Engineer: What is the target?

Analyst: A lipocalin-like domain-containing protein from Prevotellaceae, possibly just one domain of it. The site spans a surface of strands and neighbouring loops, mixing hydrophobic and charged side chains.

Engineer: The target sequence is: MKRKDIYTIIAAWLTAVLSASCEIETSDNGDLDGFWHLERVDTIRTGGRLDLKDEYVFWAVQKDLLNACDRHGDRGDFLFRFEHKGKTLRLYDPHVNDRMNGDPAVDDAGMLRPFGVNALDETFGVERLTGSKMVLSTEELRLSFTKL

The starting design, a 94-residue minibinder, is: DEREEAYLQRMRNNLLKDLKLYPGNPELIERLKSLVSELDDPELVEEAYKIIENSNDPEAIFEILKKIADKKGGEGAMAFYQRLDMLLARLERE

Co-folded model of the target and the binder:
Amino acid sequence: MKRKDIYTIIAAWLTAVLSASCEIETSDNGDLDGFWHLERVDTIRTGGRLDLKDEYVFWAVQKDLLNACDRHGDRGDFLFRFEHKGKTLRLYDPHVNDRMNGDPAVDDAGMLRPFGVNALDETFGVERLTGSKMVLSTEELRLSFTKL
Amino acid sequence: DEREEAYLQRMRNNLLKDLKLYPGNPELIERLKSLVSELDDPELVEEAYKIIENSNDPEAIFEILKKIADKKGGEGAMAFYQRLDMLLARLERE
Repeated sequence: MKRKDIYTIIAAWLTAVLSASCEIETSDNGDLDGFWHLERVDTIRTGGRLDLKDEYVFWAVQKDLLNACDRHGDRGDFLFRFEHKGKTLRLYDPHVNDRMNGDPAVDDAGMLRPFGVNALDETFGVERLTGSKMVLSTEELRLSFTKL
Repeated sequence: DEREEAYLQRMRNNLLKDLKLYPGNPELIERLKSLVSELDDPELVEEAYKIIENSNDPEAIFEILKKIADKKGGEGAMAFYQRLDMLLARLERE
């Protein structure tokens, strides 16, 4: 087998391996992935502060979904698609997590407000994102999280 | 806590419904196996793999996943069910 043929075989093998890996690929969310405890919501214009440290309000990020939920049930449970592009995080296409009724679409953004989301399609500025801390903001709100 | 048990029961109901909707689905099998592979219990992982690969029995799959959650307990159980719920909700949307 000539040296040129060996390189061609190796390149083809590496291409096939990379293609198989892509077929198995899960979304790489980086530091965004995981369970985020929503600890505080600040209202920027008034300086108001909502302290949630003792509440069970979470944003969970896994693959292509974001789950905003209250494990005590008081504020609801919602599923979003999201798009993270550098310093922005967009949440869109919200559904109620109500599997028995087919996870119906949310058409009233007021339902999402307890989670710091004020629109059915909401874009946050990412002020901070590390493996343990996240701070998001809009013109109206600043949301502070700690990763579980 | 009554509210945490209500959350757990809702998650178990979602899980069983999702498992019954997608019997034999290869992507469901892959997702479940990927999630259970993260456990630190090789014997339980092997048991779960055998049951999950038999995708024609949603109740058996449900029971092994519940066994895993029960072993984790507390916050671990809630997180495990929440991860399952999100993985399977994605199937409905695809």

How do they meet?

Analyst: Mainly through binder helices 1 and 5. Helix 1 reaches the target's loops around His72 and Arg99, while helix 5 crosses its Phe35, Ala60 and Leu65. All structures and binding outcomes here are computed estimates, and none has been measured.

Engineer: What do the binder substitutions Ala79→Gln and Arg90→Gln do in the first round?

Analyst: Predicted affinity increases, and this becomes the working design. Position 79 still rests against the target's Phe35. Gln90 trades a salt bridge to target Asp64 for a hydrogen bond and packs against Leu65. A neutral side chain may sit more comfortably near the target's Lys63 and Arg81, but either substitution could be responsible.

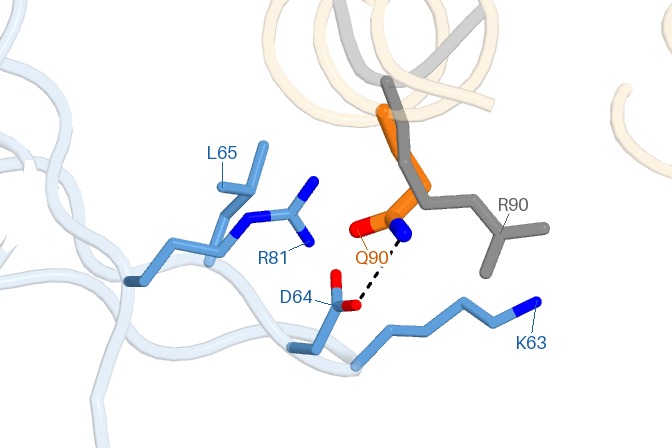
Arg90→Gln near target Lys63, Asp64, Leu65 and Arg81, with the old side chain gray, the new one orange and target residues blue. Each close-up shows one of several predicted models, with close polar atoms joined by dashes; only those that persist from model to model count as bonds in the text.

Engineer: What about Lys17→Val with Gln79→Arg?

Analyst: Predicted affinity decreases sharply, and no reliable pose emerges. Lys17 lay against the target's Met100, and Gln79 against its Phe35. Valine may be too short, or arginine may be repelled by target Arg71, but without a pose both are guesses.

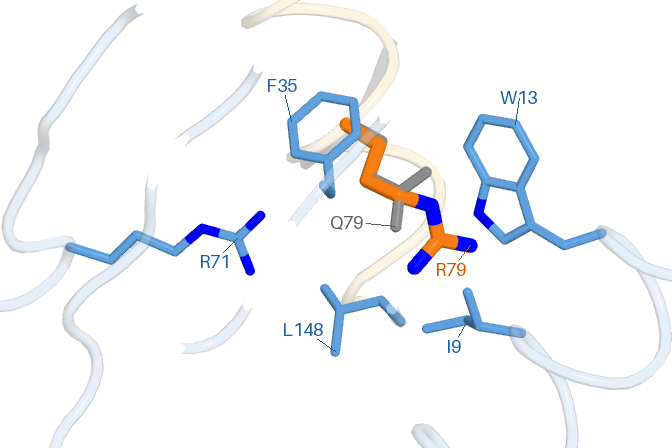
Gln79→Arg laid onto the earlier pose, near target Phe35, Arg71 and Leu148.

Engineer: And Met86→Ile with Glu92→Asn?

Analyst: This pair increases predicted affinity and joins the working design. Methionine spread across the target's Ala60, Val61, Gln62, Leu65, Leu66 and Asn67, whereas isoleucine concentrates on Ala60, Leu65 and Asn67. Its less flexible, branched shape may fit that patch better. Position 92 stays peripheral, though losing its negative charge near target Asp103 could also help.

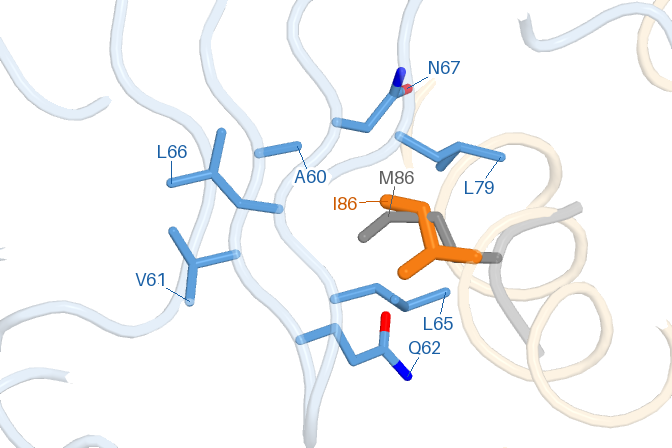
Met86→Ile beside target Ala60, Gln62, Leu65 and Asn67.

Engineer: How do Arg3→Lys and Arg93→Leu fare?

Analyst: Predicted affinity is about unchanged, so neither is kept. Lys3 retains the salt bridge to target Asp74. Leu93 gives up a salt bridge to the target's Asp93 but keeps packing on Leu65 and His95, and removes a positive charge near Arg81. Those effects may cancel.

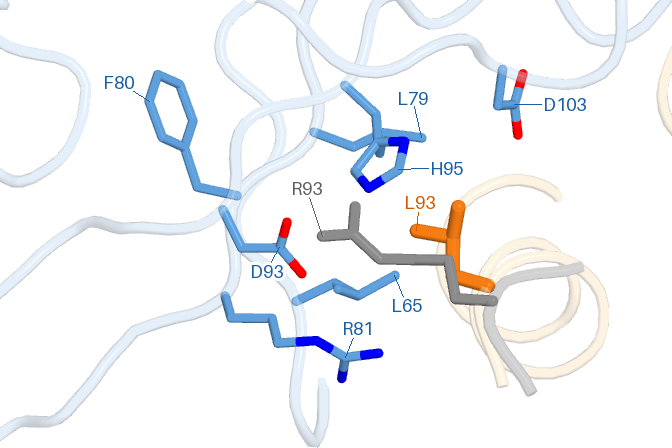
Arg93→Leu among target Leu65, Arg81, Asp93 and His95.

Engineer: Suppose Arg3→Lys comes with Glu30→Ala instead?

Analyst: Predicted affinity again holds level, and the working design stands. Lysine lacks arginine's hydrogen bond to target His72 but still packs there and pairs with Asp74, suggesting either positive residue serves. Position 30 has no lasting target contact in either form.

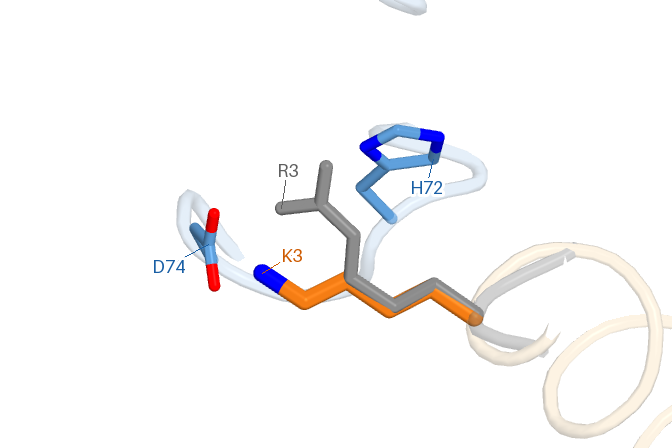
Arg3→Lys beside target His72 and Asp74.

Engineer: What happens with Asp18→Glu and Asp85→Ser?

Analyst: There is a large decrease in predicted affinity. Both aspartates formed salt bridges with the target's Arg99, and Asp85 also hydrogen-bonded to its Asn97. The binder shifts, leaving Glu18 grazing a different region and Ser85 without a steady partner. Preserving the charge at 18 is not enough in this pair.

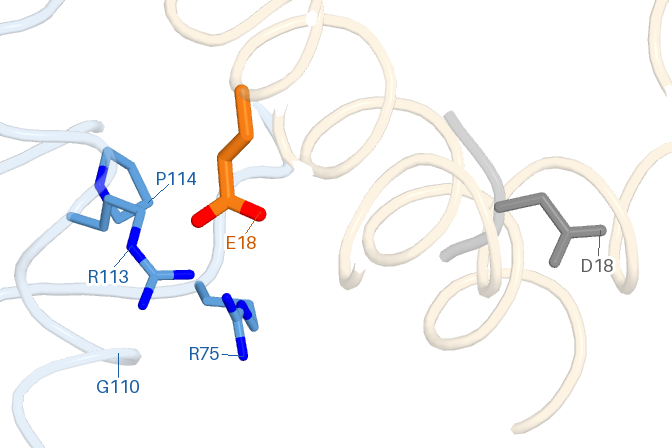
Asp18→Glu near target Gly110, Arg113 and Pro114, with the old binder laid onto the new pose.

Engineer: And Asp1→Thr with Tyr7→Trp?

Analyst: Predicted affinity decreases. Thr1 loses the hydrogen bond to target His72. Tyr7 packed against the target's Cys69, Arg71 and Asp77 and hydrogen-bonded to Asp77, while tryptophan keeps only Arg71. A larger ring evidently need not make better contact.

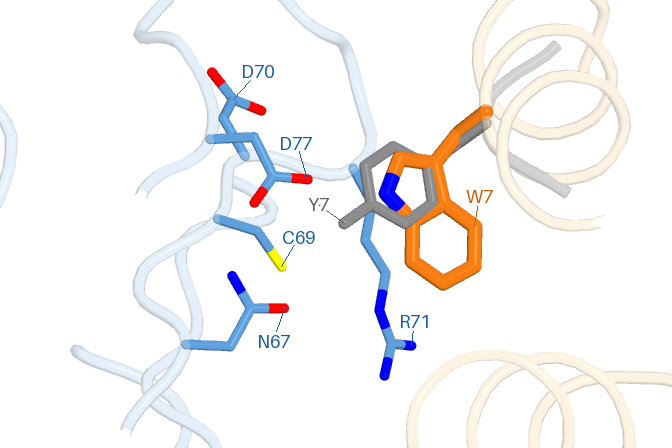
Tyr7→Trp near target Cys69, Arg71 and Asp77.

Engineer: What comes of Asp85→Gln and Gln90→Tyr?

Analyst: Predicted affinity decreases steeply, with no trustworthy placement of the binder. Glutamine cannot replace Asp85's salt bridge to target Arg99, and tyrosine may be too bulky where Gln90 met the target's Asp64 and Leu65. Either could be the cause.

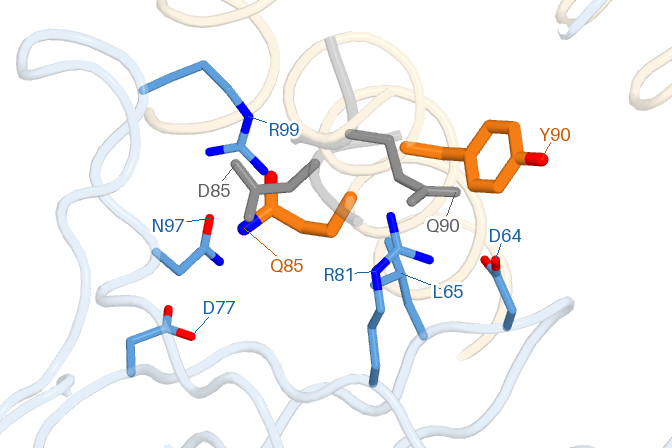
Gln90→Tyr and Asp85→Gln, with target Asp64, Leu65, Asn97 and Arg99.

Engineer: How about Arg31→Leu with Glu75→Pro?

Analyst: The pair decreases predicted affinity. Leu31 removes a like charge near target Lys63, but Pro75 forfeits the salt bridge to target Arg71. Proline also lacks a backbone hydrogen-bond donor and may disturb helix 5. These costs plausibly outweigh any relief.

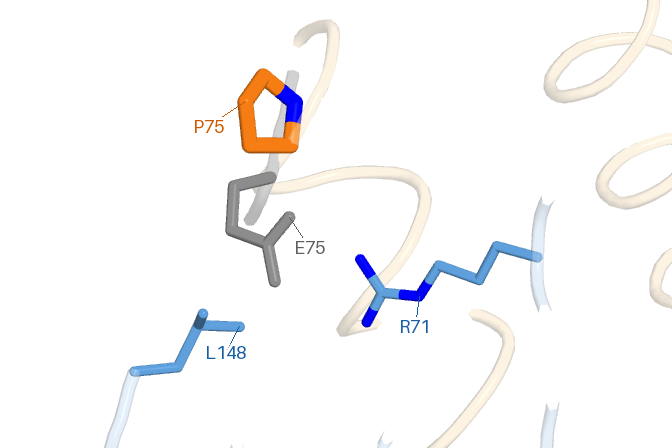
Glu75→Pro near target Arg71 and Leu148.

Engineer: What do Glu4→Lys and Gln90→Glu do?

Analyst: Predicted affinity decreases greatly. Lys4 only brushes target Tyr56, where glutamate packed. Glu90 keeps contact with the target's Leu65 but leaves Asp64 for Lys63, perhaps because the two acids repel. The binder moves, and its Arg3 loses the salt bridge to target Asp74.

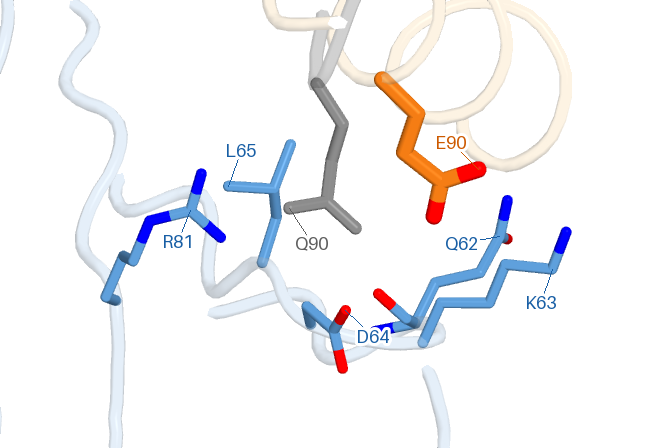
Gln90→Glu near target Lys63, Asp64 and Leu65.

Engineer: And Glu30→Met with Ile86→Val?

Analyst: A large decrease in predicted affinity follows. Position 30 remains away from the target, so suspicion falls on valine, which is one carbon smaller. It still touches the target's Leu65 and Asn67 but exchanges Ala60 for Gln62, and may underfill the patch.

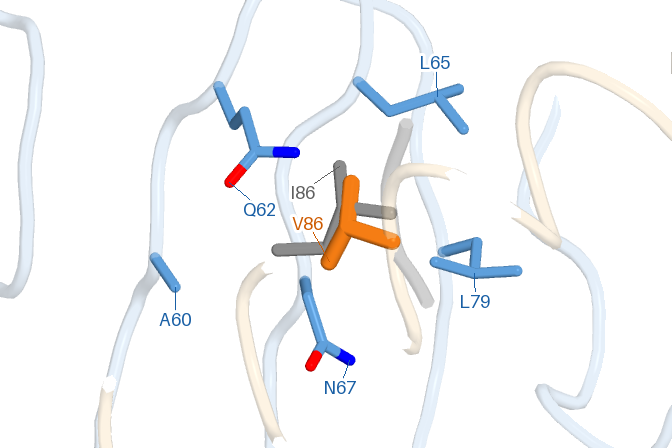
Ile86→Val beside target Ala60, Gln62, Leu65 and Asn67.

Engineer: What is the result of Arg3→Met and Gln82→Asn?

Analyst: Predicted affinity decreases substantially, and the binder settles differently. Met3 packs against target Arg71 and His72 but has no charge to pair with Asp74. The shorter Asn82 stays on the target's Phe35, hydrogen-bonding to Asn67 instead of Arg71. Both lost links may have helped position the helices.

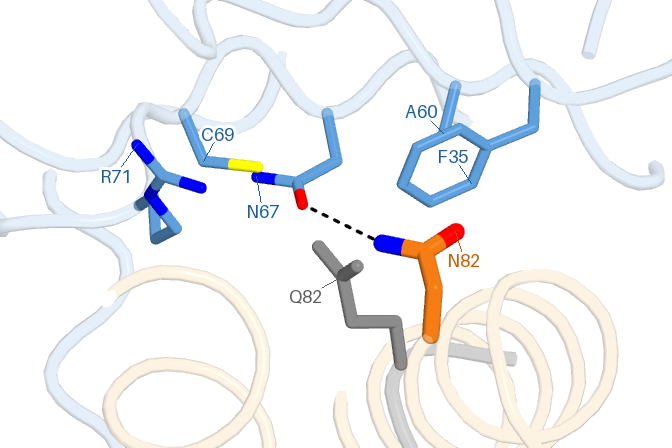
Gln82→Asn among target Phe35, Asn67 and Arg71.

Engineer: How does Tyr7→Arg do alongside Glu30→Arg?

Analyst: Predicted affinity decreases. Arg7 forms a salt bridge with target Asp77 and still packs on Arg71, but loses Cys69. Arg30 finds no steady partner. The new charge pair apparently does not replace the fit of tyrosine's ring.

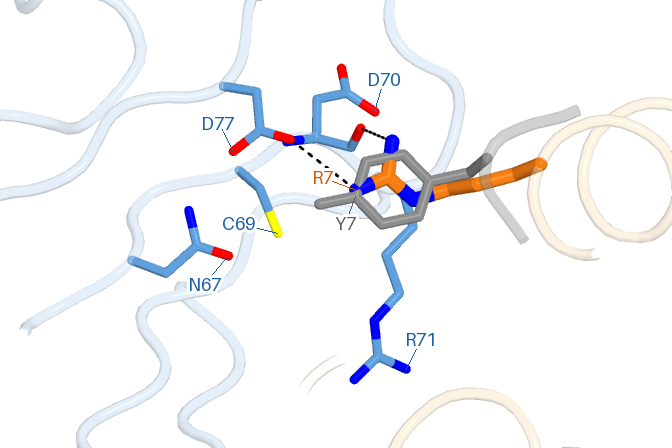
Tyr7→Arg near target Cys69, Arg71 and Asp77.

Engineer: What about Gln79→Ala and Ile86→Met?

Analyst: Restoring these starting residues decreases predicted affinity. Ala79 scarcely reaches the target's Phe35. Met86 spreads back onto target Gln62 and Leu66, so wider contact is no guarantee of improvement. This supports Gln79 and Ile86 as a pair without separating them.

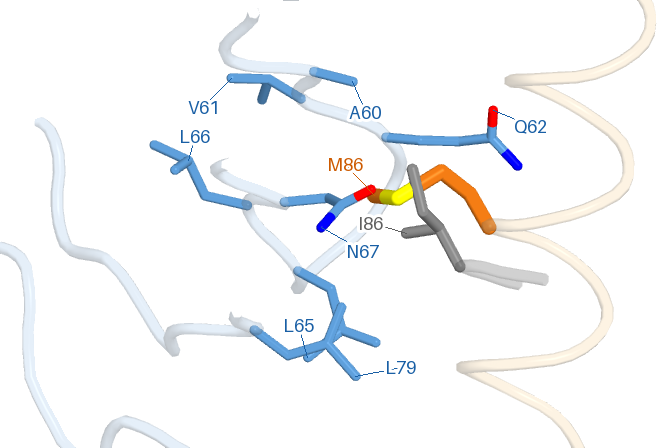
Ile86→Met beside target Ala60, Gln62, Leu65, Leu66 and Asn67.

Engineer: And Tyr7→Phe with Gln90→Phe?

Analyst: Together they decrease predicted affinity. Phe7 keeps the target's Cys69 and Arg71 but, lacking a hydroxyl, loses the hydrogen bond to Asp77. Phe90 only skims target Asp64 and Leu65, where glutamine packed. Both places may prefer a side chain with a polar tip.

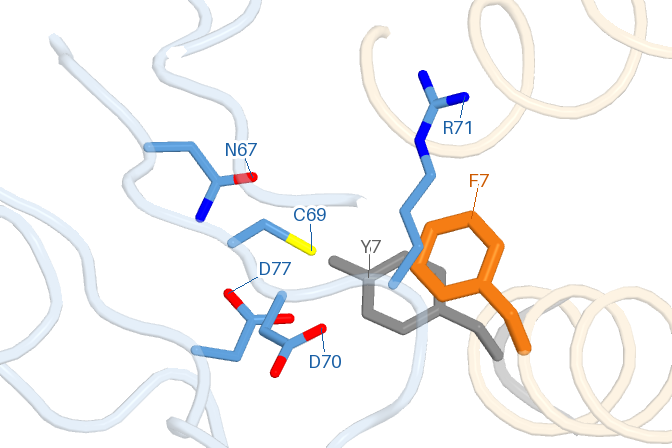
Tyr7→Phe near target Cys69, Arg71 and Asp77.

Engineer: What follows from Arg3→Phe and Arg83→Gln?

Analyst: Predicted affinity decreases markedly. The binder is displaced, with Phe3 abandoning the target's His72 and Asp74 for Tyr56. Gln83 stays with target Gln62 but no longer covers Phe35. Each arginine's long reach may have been useful.

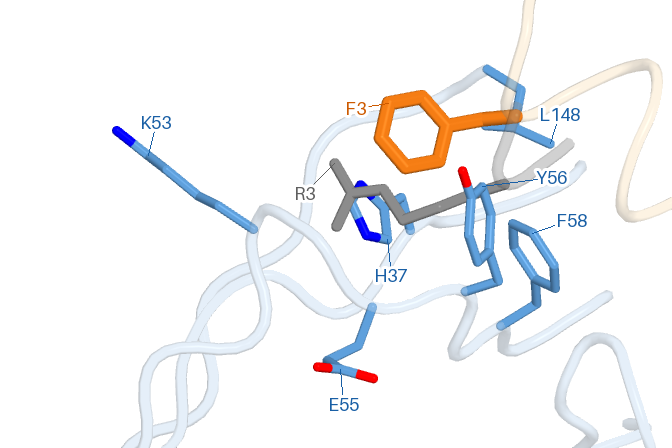
Arg3→Phe near target Tyr56 and Phe58, with the old binder laid onto the new pose.

Engineer: How about Arg3→Gln with Ala89→Leu?

Analyst: Predicted affinity decreases heavily, and the pose becomes uncertain. Glutamine lacks the charge that paired with target Asp74. Ala89 sat just at the edge of contact with the target's Leu65, Leu79, Arg99 and Asp103, so leucine might crowd that space.

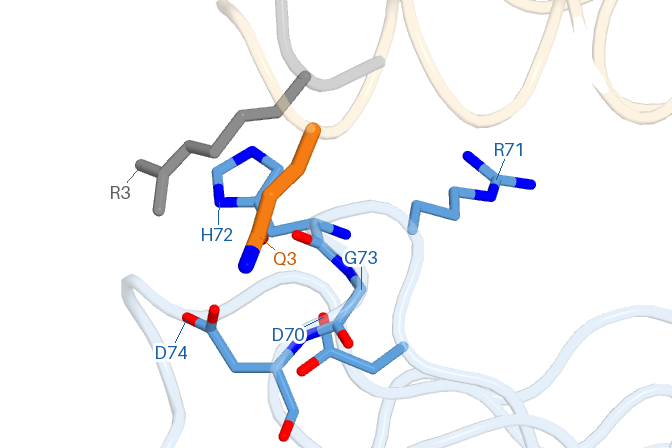
Arg3→Gln laid onto the earlier pose, near target His72 and Asp74.

Engineer: And Asp85→Leu with Leu87→Ser?

Analyst: The decrease in predicted affinity is large, with no dependable pose. Leucine cannot make Asp85's polar links to target Asn97 and Arg99, while serine offers little of Leu87's packing against target Lys63. Every pair that removes Asp85 fares badly, which suggests its charge matters.

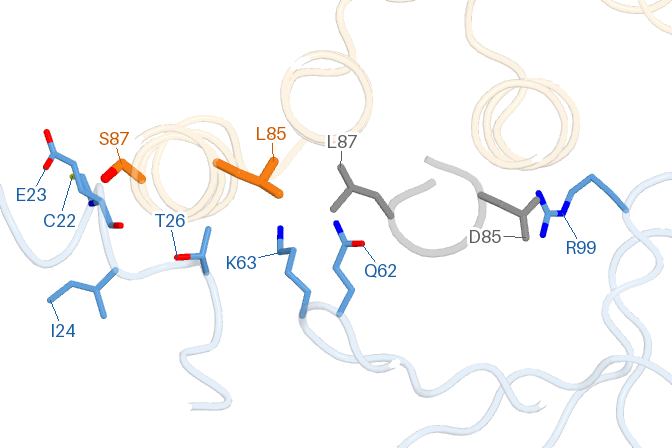
Asp85→Leu and Leu87→Ser laid onto the earlier pose, with target Gln62, Lys63 and Arg99.

Engineer: Which design comes out best overall?

Analyst: The working design from round three, carrying Ala79→Gln, Met86→Ile, Arg90→Gln and Glu92→Asn. Its predicted affinity is far higher than the start's, and its interface is modelled with confidence.

Its sequence is: DEREEAYLQRMRNNLLKDLKLYPGNPELIERLKSLVSELDDPELVEEAYKIIENSNDPEAIFEILKKIADKKGGEGAMQFYQRLDILLAQLNRE

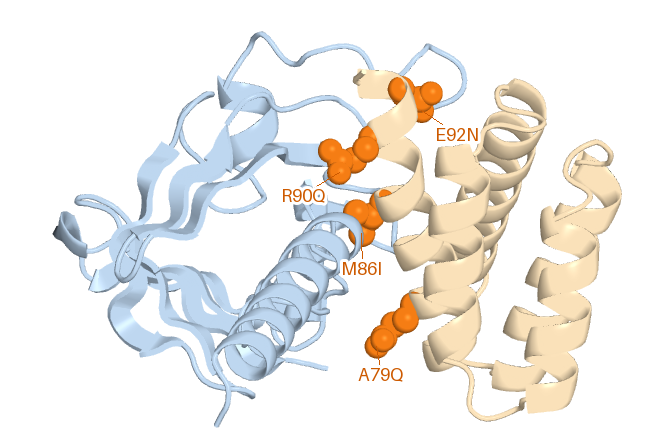
The final complex, with the target pale blue, the binder pale orange and side chains that differ from the start as orange spheres.

Engineer: So what does this target want from a binder?

Analyst: The predictions favor a compact hydrophobic contact surrounded by well-placed polar groups, though paired substitutions make each preference an inference. On helix 5, that means Ile86 against the target's Ala60, Leu65 and Asn67, with Gln79, Gln82 and Arg83 covering its Phe35, and neutral Gln90 beside its Asp64. On helix 1, Tyr7 supplies both a ring for target Cys69 and Arg71 and a hydroxyl for Asp77.

They also favor matched charges: arginine or lysine at binder position 3 for target Asp74, Asp18 and Asp85 for target Arg99, and Glu75 for target Arg71. Binder position 93 appears more forgiving. The changes to avoid are neutralizing position 3 or 85, replacing Tyr7, shrinking Ile86, and putting an acid or an aromatic ring at 90.